Scientist: The target is histone-like protein p6 from Bacillus phage PZA: MAKMMQREITKTTVNVAKMVMVDGEVQVEQLPSETFVGNLSMEQAQWRMKRKYKGEPVQVVSVEPNTEVYELPVEKFLEVATVRVEKEDSEEQVAE

The starting minibinder is: SGFFKRILFFMMGNDLPKKYLVATLKQLERRIKNPEYREQIRKILERAKKAKDSELHGLQQEAIAVLQRVVADEQ

Modelled complex:
Amino acid sequence: MAKMMQREITKTTVNVAKMVMVDGEVQVEQLPSETFVGNLSMEQAQWRMKRKYKGEPVQVVSVEPNTEVYELPVEKFLEVATVRVEKEDSEEQVAE
Amino acid sequence: SGFFKRILFFMMGNDLPKKYLVATLKQLERRIKNPEYREQIRKILERAKKAKDSELHGLQQEAIAVLQRVVADEQ
């Protein structure tokens, strides 16, 4: 069996509500949830959602972090990865 | 009770456009049972209906203060 590498990746599902007006009355509407890579706190999620929905009355209701373990063969990683190398004597920058 | 806390949470985190502020105040006036707090909200509502955009933040802060007391009195 090929050598495997593992990675734990935490993703945070952010549940957002928006204040909306329906027939002259204010209601709270749940927006589609959004998932971000990383372990986001409530404060971090609020900052992101306030920026995304600038000018709209939104609030983060909850954050739900979930951690999954991903596996892939090391060989597959090496197959798709690239190595960035500078010349030893010149410290030449890689052209972009 | 959940309604007042939810509205307070939204108001503390957002500057509401006039349309939303007026609608929110109308609902607060309708739902607040304490007559003194209800009257304070009614007075803010009447001012908000006539307010310029530059005046809305201050009116919202007044409403937040009243709503904080409403929530506190509910325990």

All structures and binding effects here are computed, not measured.

The first variant has F10V, T24R and Q27V. Binder F10 rests against target A17, K18, M19, V28 and P57 through Q59. Binder T24 grazes target M19 and V26, while binder Q27 contacts target E25 and hydrogen-bonds to V26's backbone. Claim: this variant binds better. Agree or disagree?

Colleague: Disagree; predicted binding is far worse, so the start remains the working design. No reliable bound arrangement emerges, and no single substitution can be blamed.

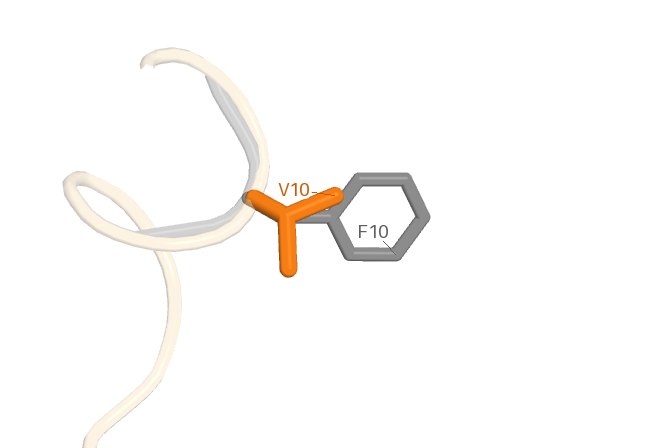
F10V, with the old binder overlaid on the new pose, shows the old side chain gray and the new orange, with no target residue (blue in close-ups) near enough to draw. These views use one predicted model apiece and draw its polar contacts as dashes; the text counts only contacts that most of the models share.

Scientist: Binder F9 and F10 both touch target Q59, and binder G13's backbone hydrogen-bonds to target K50. Do F9H, F10S and G13H reduce binding?

Colleague: No, predicted binding holds, though the variant isn't kept. Binder S10 touches target M19 and hydrogen-bonds to Q59, binder H9 bonds to target V60's backbone, and the bond to target K50 survives. Binder I7 and N14 gain contact with target M19 and V58, respectively. These additions may offset the lost aromatic packing.

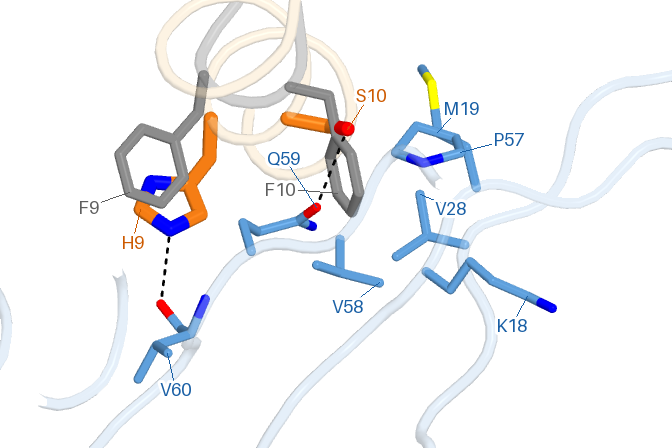
F10S and F9H beside target K18, M19, V28 and P57 through V60.

Scientist: Binder K19 touches target M21, binder Y20 covers target M19, V20, M21 and P57, and binder T24 makes only glancing contact. Would I regret ordering K19E, Y20M and T24A?

Colleague: No, predicted binding improves, and this becomes the working design. Binder M20 keeps tyrosine's partners, while binder E19 only brushes target M21. Binder A24 now packs against target V26, as binder Q27 stops doing so. Flexible methionine and small alanine may fit this hydrophobic surface better, but their effects aren't separated.

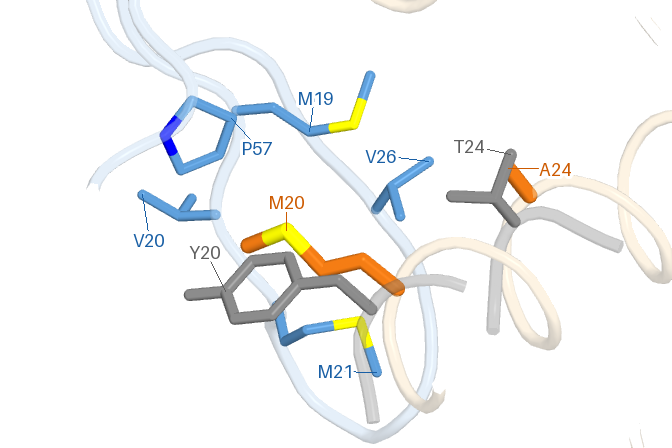
Y20M and T24A beside target M19, V20, M21, V26 and P57.

Scientist: Binder R6 lies against target V28, and binder A23 against target M21, which binder E19 grazes. Is binding worse after R6Y, E19M and A23W?

Colleague: Yes, far worse in the prediction, so they are dropped. The binder cannot be placed confidently. Bulky rings might crowd the interface, but there are no dependable contacts to confirm that.

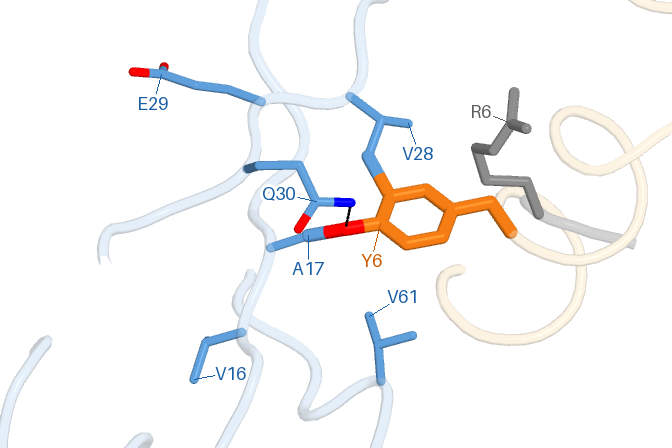
R6Y with target V16, A17, V28, E29, Q30 and V61.

Scientist: Binder K5, in helix 1, has no lasting target contact. Claim: K5R binds better than the working design. Agree?

Colleague: Agree, predicted binding is slightly better, and it is kept. The arginine makes no lasting contact either, but binder F9 gains a backbone hydrogen bond to target Q59 and packing against V60, suggesting an indirect effect.

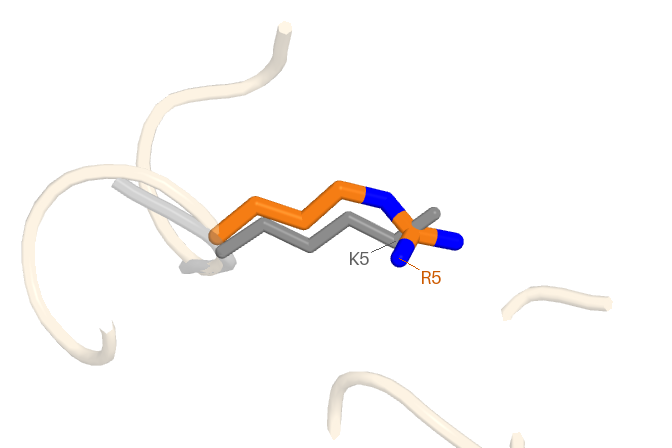
K5R, with no target residue near enough to draw.

Scientist: Binder E36 and A48, in helix 3, don't consistently touch the target. Do E36K and A48V reduce binding?

Colleague: No, they increase predicted binding, and both carry forward. Neither new residue engages the target, so contacts don't explain the gain.

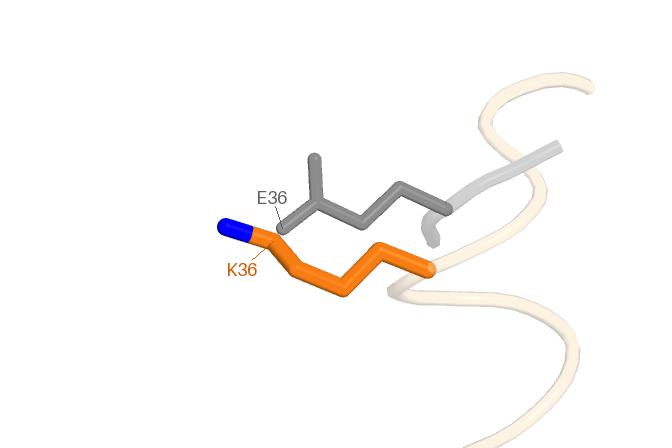
E36K, with no target residue in drawing range.

Scientist: Binder F9 packs and bonds with target Q59, and binder F10 spans the patch around target M19, V28 and P57. Would I regret ordering F9W with F10I?

Colleague: Probably; modelled binding gets worse, and neither stays. Binder W9 still touches target Q59 and bonds to V60's backbone, but binder I10 misses target A17, V58 and Q59. Binder G13 loses its bond to target K50. New packing by binder I7 and L16 apparently cannot compensate, and isoleucine cannot offer serine's side-chain hydrogen bond.

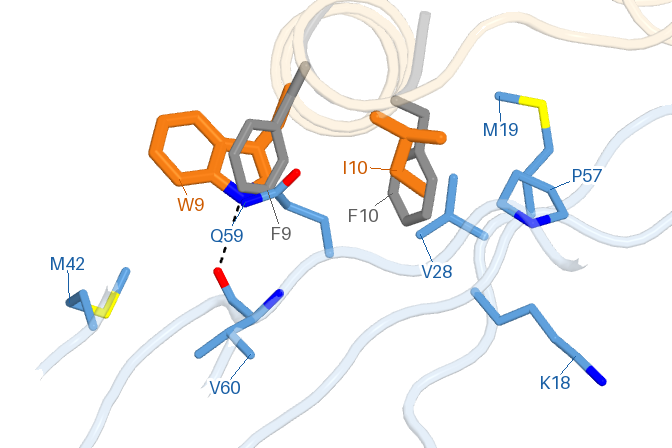
F10I and F9W among target K18, M19, V28, P57, Q59 and V60.

Scientist: Binder G58, in helix 4, has no regular target partner. Is binding worse after G58S?

Colleague: No, it is predicted to be about the same, and glycine stays. Serine finds no partner either, and binder Q27 loses packing against target V26 at no evident cost.

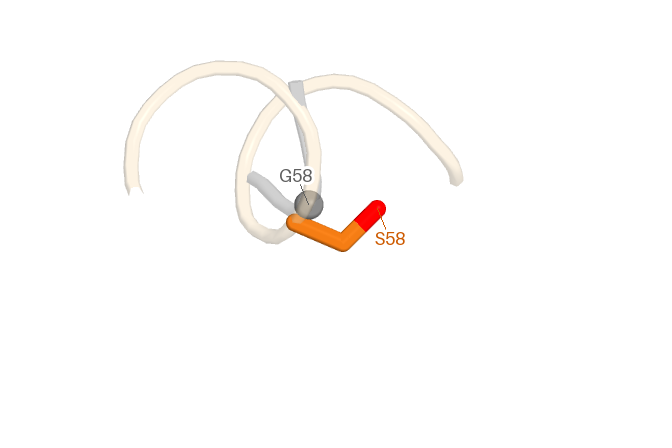
G58S, with no target residue close enough to show.

Scientist: Binder R6 leans on target V28. Claim: R6L makes a better binder. Agree or disagree?

Colleague: Disagree; predicted binding is far worse, so arginine stays. The binder shifts, with its L6 meeting target V26 and its R5 taking over target V28. Binder F9 replaces F10 against target A17 and K18 and loses its bond to target Q59. Arginine's long, charge-tipped side chain may help keep helix 1 aligned.

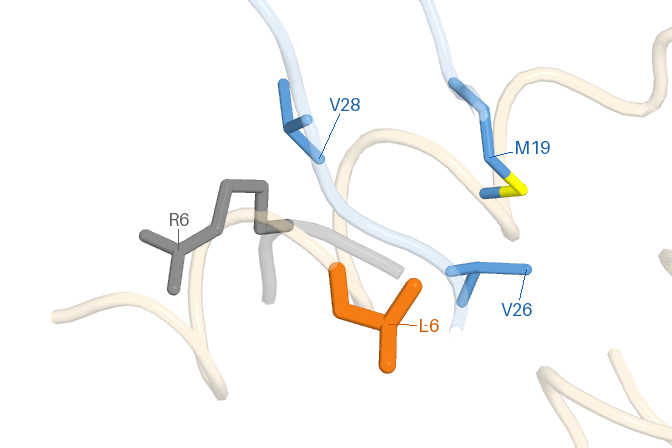
R6L beside target M19, V26 and V28.

Scientist: Binder R6 and F10 share target V28, while binder Q27 bonds to target V26's backbone. Do R6Y, F10E and Q27Y reduce binding?

Colleague: Yes, predicted binding falls sharply, with no trustworthy pose, and the variant is discarded. Burying glutamate's charge in a largely hydrophobic patch could be costly, though the other substitutions may contribute.

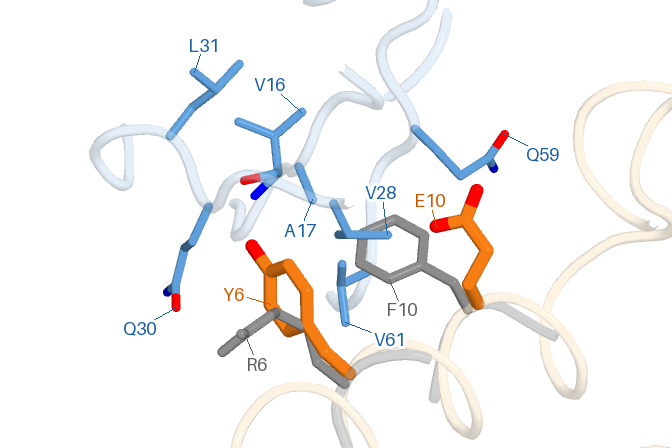
F10E and R6Y, with the old binder overlaid on the new pose, near target V16, A17, V28, Q30 and Q59.

Scientist: Binder I7 skims target M19 and V26, and binder F9 packs and bonds with target Q59. Would I regret ordering I7M and F9Q?

Colleague: Probably; computed binding worsens, so the working design stands. Binder M7 settles against target M19, and binder L16 against target P57. Binder Q9 touches target Q59 without the backbone bond, binder R6 leaves target V28, and binder G13 releases target K50. Those losses may outweigh the added packing.

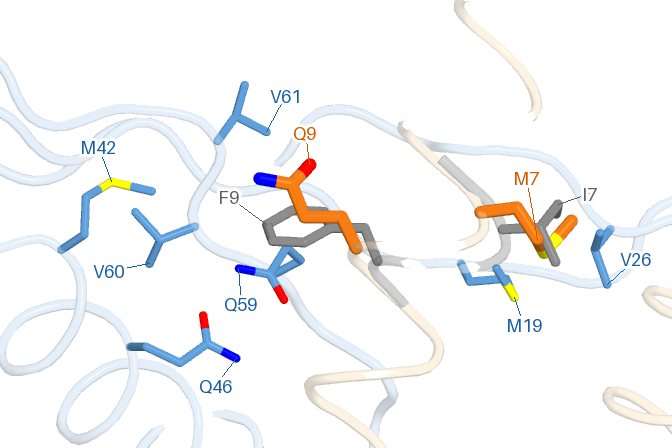
F9Q and I7M with target M19, V26, M42, Q46, Q59 and V60.

Scientist: Binder G2 and M12 in helix 1, and R31 in helix 2, lack persistent target contacts. Is binding worse after G2E, M12E and R31K?

Colleague: No, it is predicted to be slightly better, making this the working design. The replacements also lack persistent contacts, leaving the gain unexplained.

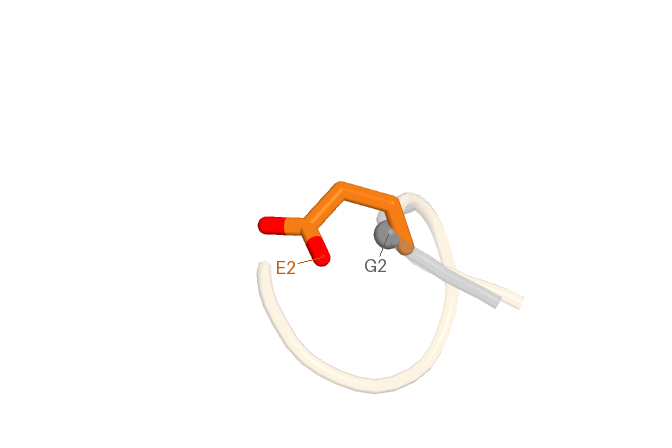
G2E, with no target residue near enough to appear.

Scientist: Binder F9, G13 and E19 meet target Q59, K50 and M21, respectively. Claim: F9Y, G13L and E19M improve binding. Agree?

Colleague: Disagree; predicted binding is far worse, and none is kept. Binder L13 keeps the bond to target K50 and reaches Q46, but binder Y9 touches target Q59 without the backbone bond. Binder M19 only grazes target M21, and binder R30 loses its salt bridge to target E25. The lost polar contacts may matter, but the responsible substitution is unclear.

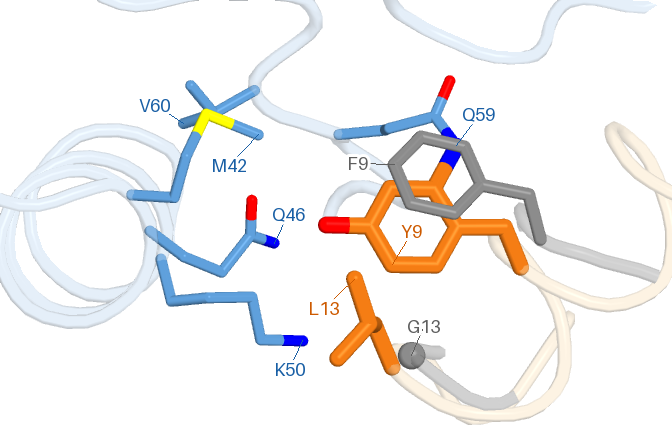
F9Y and G13L beside target M42, Q46, K50, Q59 and V60.

Scientist: Binder R6 rests on target V28, and binder F9 on target Q59. Do R6W and F9H reduce binding?

Colleague: Yes, predicted binding drops, and both are left out. Binder W6 spreads over target M19, V26, Q27 and V28, and binder H9 hydrogen-bonds to target Q59 and V60's backbone. However, binder F10 loses target V28, so tryptophan may gain its contacts at that neighbour's expense.

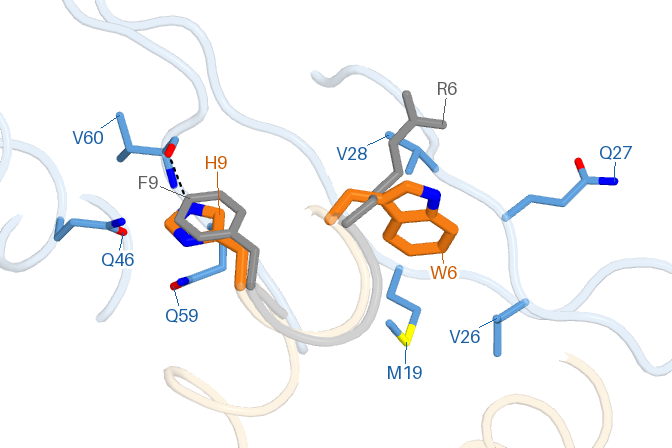
F9H and R6W with target M19, V26, Q27, V28, Q59 and V60.

Scientist: Which design comes out best, and what does this target want?

Colleague: The best carries G2E, K5R, M12E, K19E, Y20M, T24A, R31K, E36K and A48V: SEFFRRILFFMEGNDLPKEMLVAALKQLERKIKNPKYREQIRKILERVKKAKDSELHGLQQEAIAVLQRVVADEQ

Its predicted binding is far better than the start's, with moderate confidence in the modelled interface.

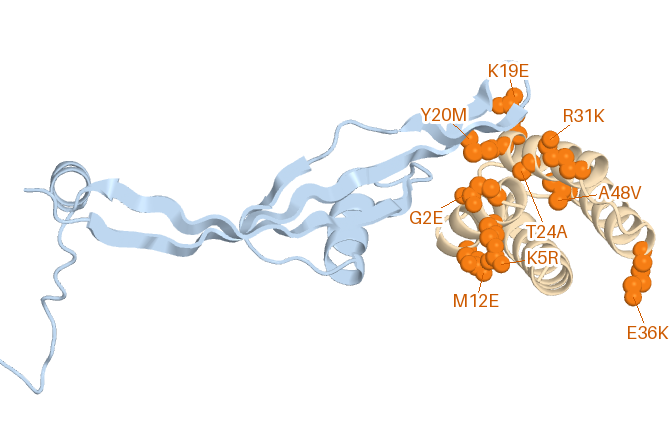
The final complex, with the target pale blue, the binder pale orange and side chains that differ from the start as orange spheres.

Colleague: The predictions favor hydrophobic packing on the target's strands, supported by polar contacts. In binder helix 1, they favor arginine at 6 against target V28, phenylalanine at 9 against target Q59, and phenylalanine at 10 across the patch around target M19 and P57. Serine at 10 is tolerated alongside histidines at 9 and 13.

In binder helix 2, they favor methionine at 20 over target M19 through M21 and alanine at 24 against target V26, introduced together with glutamate at 19. The best design also keeps hydrogen bonds from binder G13 and N14 to target K50, from binder N14 and Q27 to the target's backbone, and the salt bridge from binder R30 to target E25.

The predictions argue against leucine at binder position 6, and against combinations placing aromatics there or methionine at 19. Extra contacts from bigger side chains can come with worse predicted binding, while substitutions outside the interface can improve it.